# Shaping a helical minibinder against DNA polymerase III subunit chi

Our starting design is a helical minibinder of 86 residues, set against the chi subunit of DNA polymerase III from Alphaproteobacteria. Every structure and binding outcome here is computed, and none is an experimental measurement.

Target sequence: MAEVDFYQLRTSALESALPKLLQKVLDAGHRVRVVGASEARMEALNAALWTFDPASFLPHGGPGDGDADMQPIYLTSESADVTANENGADVVVTIDGVEPVFLDGVSRYLDMFDGRDDSALQAARQRWKRRKAEAHSVNYWQQGEGGRWEKLG

Starting design: SYADKLLALKILLIKMLEEGTSSYIDEFKEIAKELKKMGQDEVYEYVEKVVNDFEELKNEDELPEVLKKGARYITRAYIKYLPLNQ

The binder meets the target with helices 1 and 4. On helix 1, L6, L7, K10, I11 and I14 cover the target's W50, T51 and the loop from P54 to F57, with K10 hydrogen bonding to the target backbone. On helix 4, A71, I74, T75 and Y78 lie along the target's W50, F57 and P59, while binder I79 reaches target P59, M70 and P72. The binder's R72 and R76 form salt bridges with target D65 and D67, respectively.

## The helices facing target W50 and F57

Problem: If we introduce T to Q at position 75, on helix 4, should we expect the binder to improve?

Solution: Yes, a large improvement is predicted. Threonine simply rests against target W50. Glutamine keeps that contact, lies against target H60, and hydrogen bonds to target N46 and the H60 backbone. Its longer side chain seems to carry an amide out to partners that threonine cannot reach. This becomes the working design.

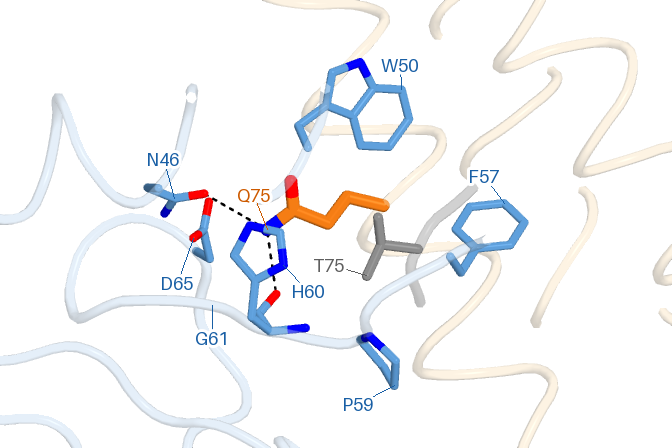
T to Q at position 75 near target N46, W50 and H60, with the old side chain gray, the new one orange and target residues blue. Each close-up shows one of several predicted models, with close polar atoms joined by dashes; a bond that most other predictions lack is treated as absent in the text.

Problem: If we make Y to D at position 46 and Y to M at position 78, do we lose affinity?

Solution: Yes, predicted affinity falls sharply. Binder Y46, on helix 3, grazes target D67, and binder Y78 covers target F57 and P59. The variant cannot be placed reliably, so its contacts are unknown. An aspartate near D67 might be repelled, but this step cannot separate the edits. We keep neither.

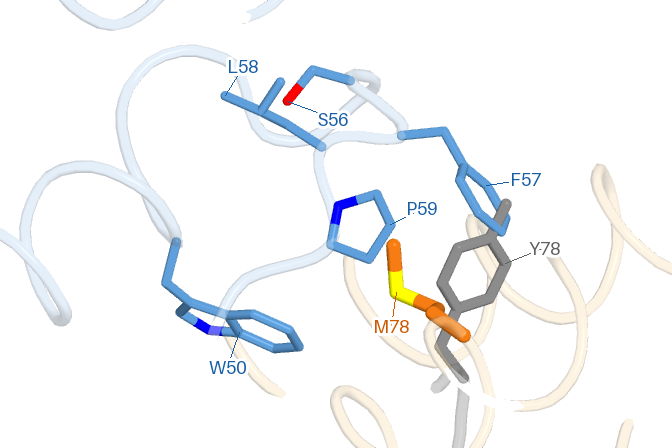
Y to M at position 78, beside target W50, F57 and P59.

Problem: Would Q to V at position 75 be likely to compromise the binder's hold on the target?

Solution: Yes, the modelled hold is much weaker. Valine touches target P59 but gives up glutamine's contacts with target N46, W50 and H60. Its short, nonpolar side chain cannot hydrogen bond, which probably accounts for much of the decline. Glutamine stays.

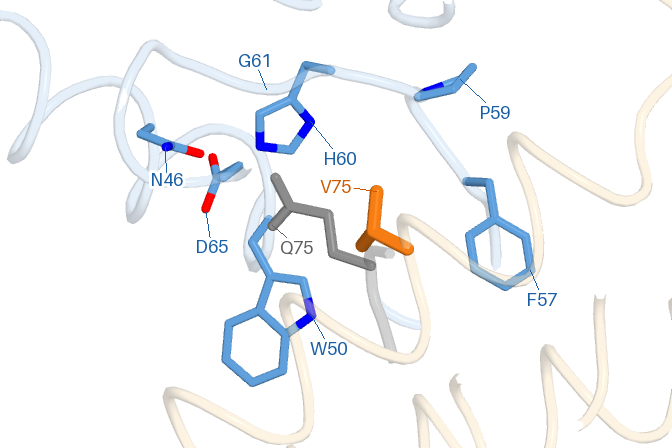
Q to V at position 75, among target N46, W50, P59 and H60.

Problem: How would I to W at position 11, A to I at position 71 and I to K at position 74 change engagement with the target?

Solution: They greatly weaken predicted engagement. Binder I11 only brushes target P54, while A71 and I74 sit against target W50, with I74 also reaching F57. No trustworthy arrangement emerges for the variant. Added bulk, or a charge buried beside aromatic rings, could be responsible. The working design stands.

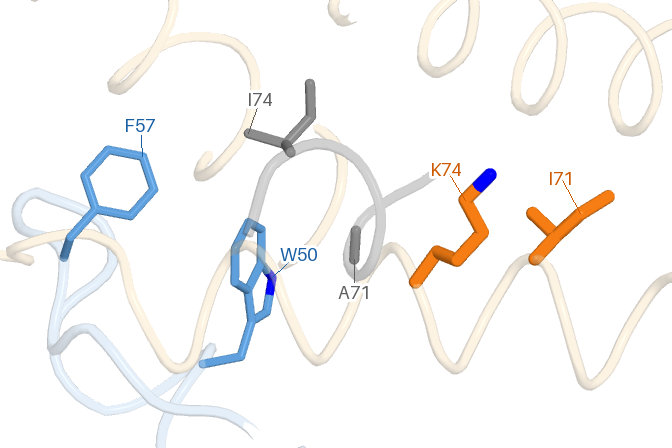
I to K at position 74 and A to I at position 71, overlaid on the earlier design's pose beside target W50 and F57.

Problem: Should we expect an improvement from L to F at position 7 together with Q to L at position 75?

Solution: No, expect a steep decline. Binder L7 lines the target loop at A55, S56 and F57, and Q75 bonds to target N46 and H60. Where their replacements sit is uncertain. Leucine is close to glutamine in size but lacks its amide, a plausible cause, though phenylalanine may also crowd the loop. Both edits are dropped.

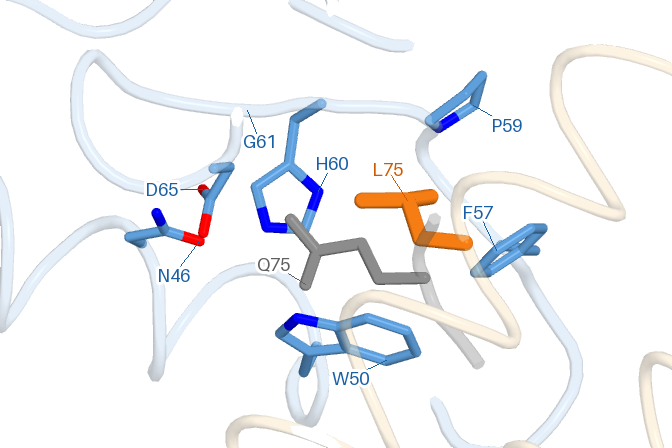
Q to L at position 75, near target N46, W50 and H60.

Problem: Do we lose affinity with I to L at position 74 and P to Y at position 83?

Solution: No, we are predicted to gain it. Leucine retains isoleucine's contact with target W50 but leaves F57, and tyrosine meets target M70 just as proline does. These contacts do not explain the gain. Both new residues generally suit a helix better than the old ones, so helix 4 may be steadier. Both join the working design.

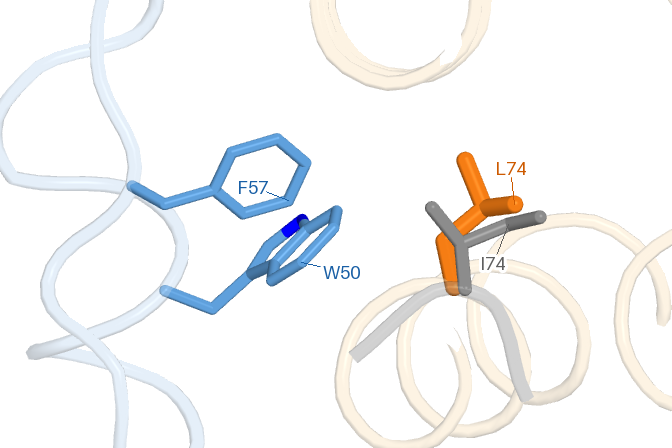
I to L at position 74, beside target W50 and F57.

Problem: Is A to S at position 71 likely to loosen the binder's hold?

Solution: Unlikely; the computed hold tightens. Alanine sits against target W50, and serine preserves that packing while adding a hydrogen bond to the same residue. Tryptophan is largely hydrophobic, but its ring NH can donate a hydrogen bond, and a small hydroxyl appears to offer a partner without crowding. We carry S71 forward.

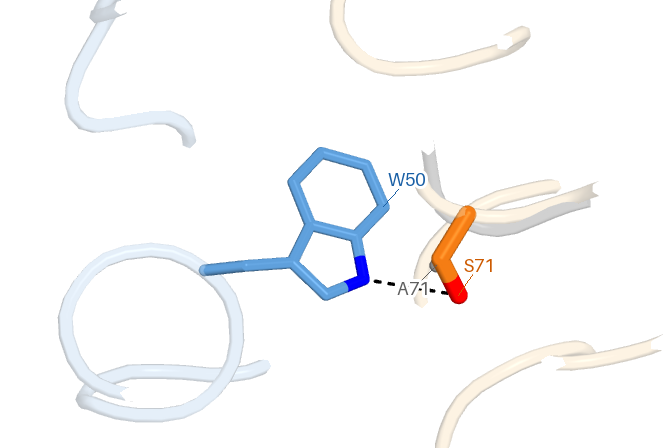
A to S at position 71, next to target W50.

## The acidic patch and neighboring loops

Problem: How would R to K at position 72 change the binder's engagement?

Solution: It weakens modelled engagement. In the working design, arginine forms salt bridges with target E43 and D65, whereas lysine holds only D65. Binder K80 also loses its contacts with target D67 and M70. The charge is the same, so arginine's reach and broad guanidinium group probably matter for spanning these acids. R72 stays.

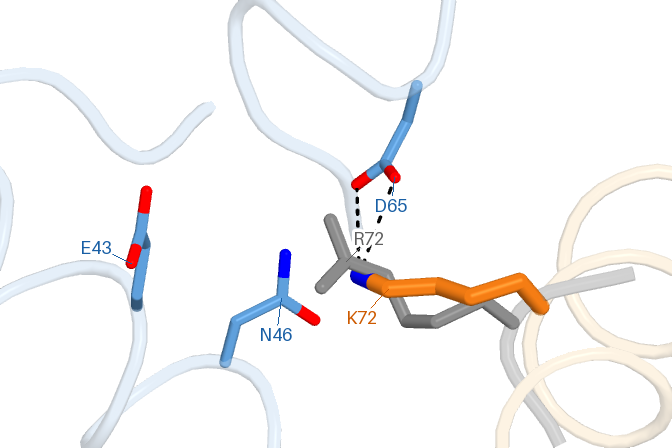
R to K at position 72, near target E43, N46 and D65.

Problem: If we introduce R to H at position 72, Q to F at position 75 and I to R at position 79, should the binder improve?

Solution: No, a large decline is expected, and no dependable pose is found. The edits replace the arginine that bridges target E43 and D65, the amide that bonds to target N46 and H60, and the isoleucine resting on target P59, M70 and Q71. Any of these changes in chemistry could be costly. None is kept.

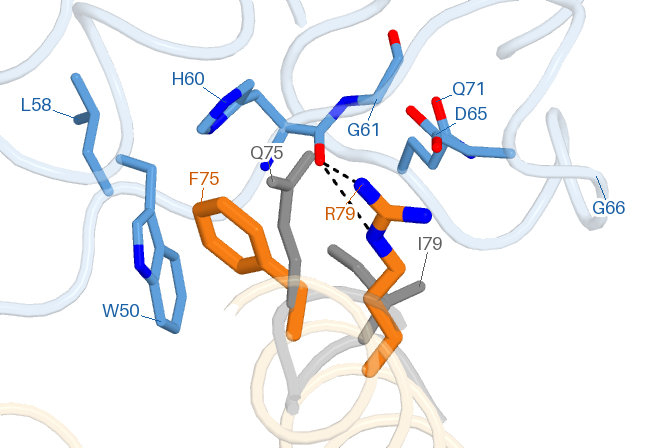
Q to F at position 75 and I to R at position 79, with target W50, H60, D65 and Q71.

Problem: If we make L to H at position 7, Q to I at position 75 and Y to T at position 78, do we lose affinity?

Solution: Yes, computed affinity drops a long way. Binder L7 and Y78 flank target F57, and Q75 bonds to target N46 and H60. The variant's pose is too uncertain to read. Making packing positions more polar and a hydrogen-bonding position nonpolar plausibly mismatches the surface. The working design is unchanged.

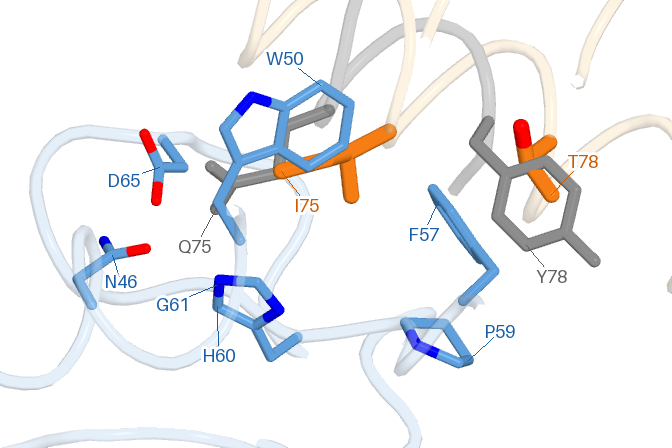
Q to I at position 75 and Y to T at position 78, with target N46, W50, F57 and H60.

Problem: Would I to K at position 11, on helix 1, compromise the hold?

Solution: Unlikely; the predicted hold stays about the same. Isoleucine skims target P54 and A55, and lysine lies more fully against them, while binder Q75 loses a hydrogen bond to target H60. The changes may offset each other, or this position may simply be tolerant. We retain I11.

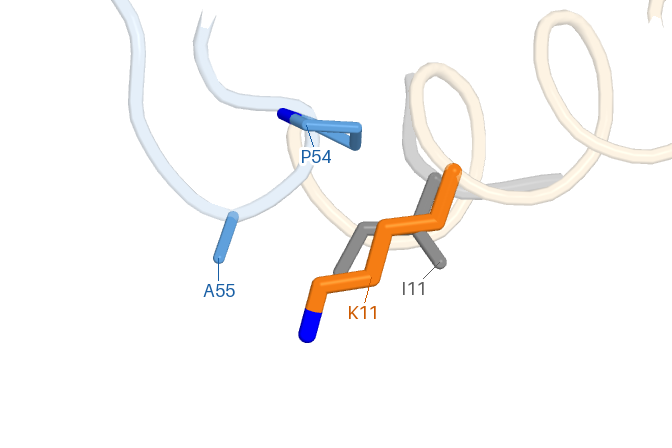
I to K at position 11, beside target P54 and A55.

Problem: What do A to E at position 8 and R to K at position 72 do to engagement?

Solution: They weaken it in the model. Neither residue at binder position 8 makes lasting contact with the target. Lysine again keeps target D65 and loses E43, and binder R76 and K80 lose their salt bridges to target D65 and D67. Since lysine alone causes a similar decline, it is the likelier cause. We take neither edit.

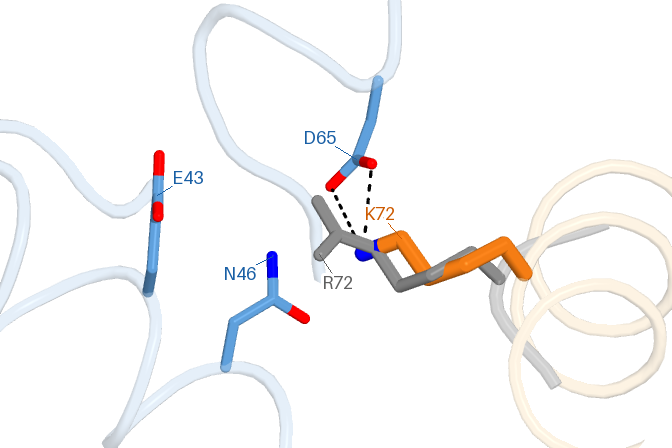
R to K at position 72, with target E43, N46 and D65.

Problem: Should we expect a better binder from R to S at position 72 and I to T at position 79?

Solution: No, expect a much poorer one. Serine hardly reaches target D65 and cannot replace arginine's salt bridges. Threonine keeps target M70 and Q71 but loses P59. Binder Q75 also lets go of target N46, and R76 loses its bond to the target G64 backbone and its D65 salt bridge, suggesting a disturbance along the helix. Both edits are set aside.

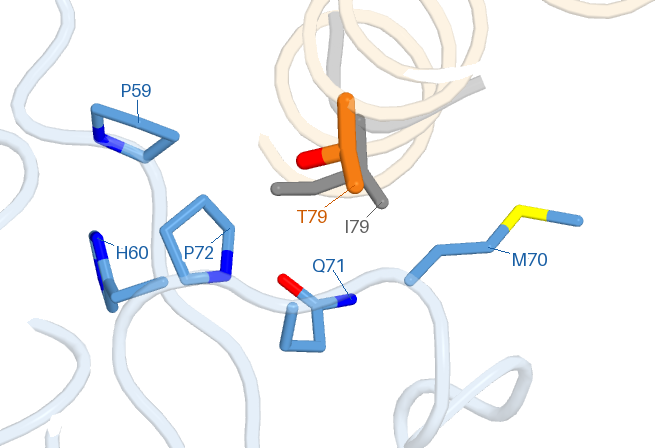
I to T at position 79, among target P59, M70 and Q71.

## Helix 4 along target F57, H60 and M70

Problem: If we make K to L at position 29, G to A at position 70 and Y to M at position 78, do we lose affinity?

Solution: No, predicted affinity rises, and all three enter the working design. Tyrosine covers target F57 and P59, whereas flexible methionine lies against W50 and F57. Target F57 also changes partners, leaving binder L6, L7 and K10 for I79 and L82.

Binder positions 29, on helix 2, and 70, on helix 4, make no steady target contact before or after, though alanine in place of glycine may stabilize the helix. No single edit can take the credit. Methionine also appears in the earlier unfavorable pairing with aspartate at position 46, so that decline may reflect the aspartate or the different surrounding sequence.

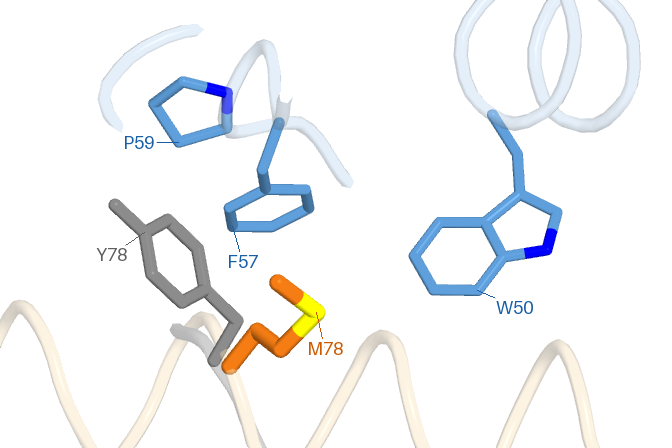
Y to M at position 78, with target W50, F57 and P59.

Problem: Would I to T at position 79, on its own, compromise the hold?

Solution: Yes, the modelled hold weakens. Isoleucine now touches target F57, P59, H60, M70 and Q71, and threonine keeps only M70. Both side chains branch near the backbone, but threonine is smaller and more polar, and it probably leaves this largely hydrophobic patch underfilled. I79 stays.

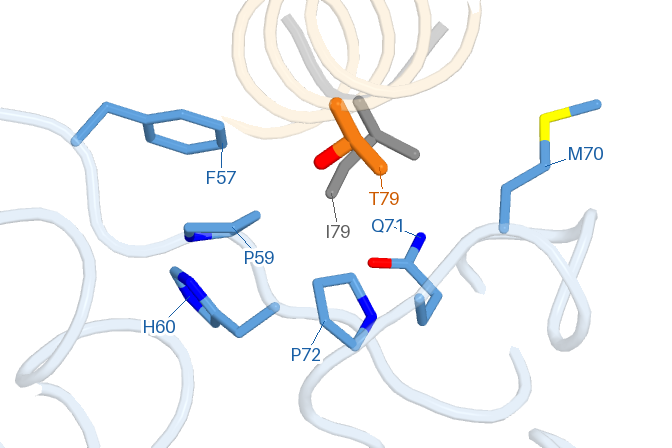
I to T at position 79, among target F57, P59, H60, M70 and Q71.

Problem: How would Q to H at position 75 change engagement?

Solution: It greatly weakens predicted engagement. Histidine keeps the packing against target W50 and H60 and the bond to the H60 backbone, and it adds contact with F57. However, the other hydrogen bonds, to target N46 and H60, disappear, as do binder R72's salt bridges. Polarity alone seems insufficient, perhaps because a rigid ring cannot reproduce the flexible amide's geometry. We keep glutamine.

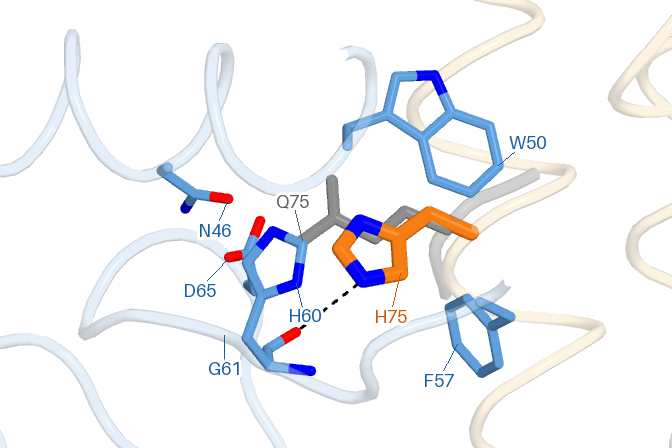
Q to H at position 75, near target N46, W50, F57 and H60.

Problem: If we introduce Y to F at position 83, should we expect an improvement?

Solution: No, expect no meaningful change. Either ring rests against target M70, which suggests that tyrosine's hydroxyl contributes little here. The working design keeps Y83.

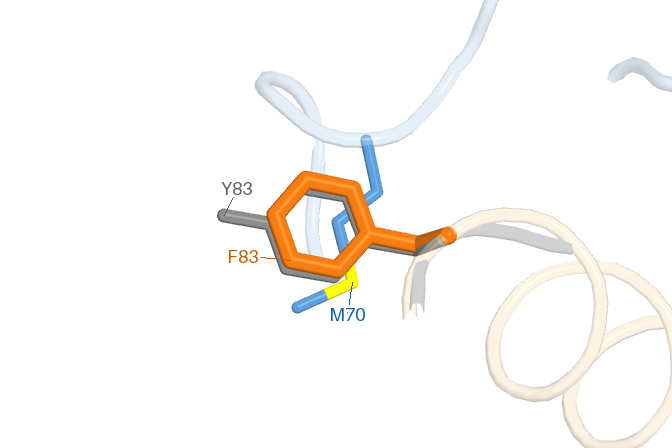
Y to F at position 83, next to target M70.

Problem: Do we lose affinity by making L to W at position 82?

Solution: Yes, computed affinity falls. Leucine sits against target F57 and P59. Tryptophan keeps P59 and reaches target P72 but gives up F57. The larger ring may not fit where leucine does, and its new contact apparently does not compensate. L82 stays.

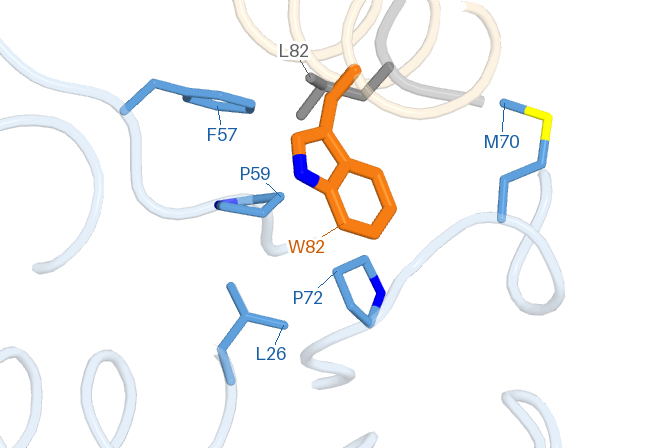
L to W at position 82, among target F57, P59, M70 and P72.

## The whole interface

The best design overall is predicted to bind far better than the start. It carries K to L at position 29, G to A at position 70, A to S at position 71, I to L at position 74, T to Q at position 75, Y to M at position 78 and P to Y at position 83.

Final design: SYADKLLALKILLIKMLEEGTSSYIDEFLEIAKELKKMGQDEVYEYVEKVVNDFEELKNEDELPEVLKKASRYLQRAMIKYLYLNQ

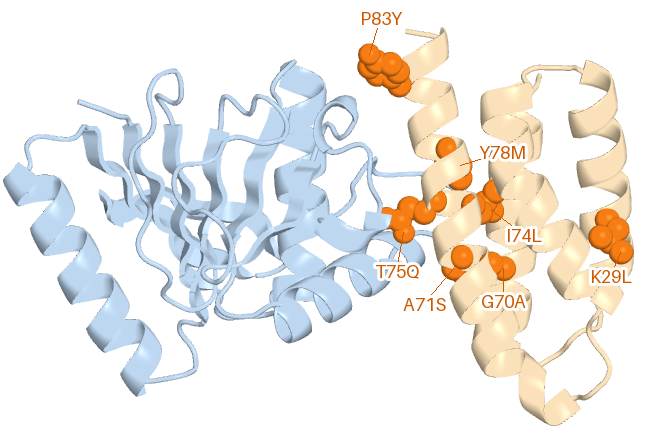
The final complex, with the target pale blue, the binder pale orange and the side chains that differ from the start shown as orange spheres.

What does this target want from a binder? The predictions favor a helix 4 that combines precise polar contacts with close hydrophobic packing. The clearest preference is for glutamine at position 75, bonding to target N46 and H60. Arginine at 72 spans target E43 and D65, and a small serine at 71 bonds to target W50.

Around these, the predictions favor medium-sized nonpolar side chains. Binder L74, M78, I79 and L82 together cover target W50, F57, P59 and M70, although L74 and M78 are supported only in combination with other edits. Tyrosine or phenylalanine serves equally at 83. Helix 1 completes the interface, with K10 bonding to the target backbone and L7 and I14 packing nearby, while position 11 tolerates lysine.

The models argue against valine or histidine at 75, lysine at 72, threonine at 79 and tryptophan at 82. Bulk at 71 and charge at 74 also look risky, though they are tested only within one combined step. At the central positions, matching charge or polarity appears insufficient unless the side chain also has the reach and shape to meet its partners.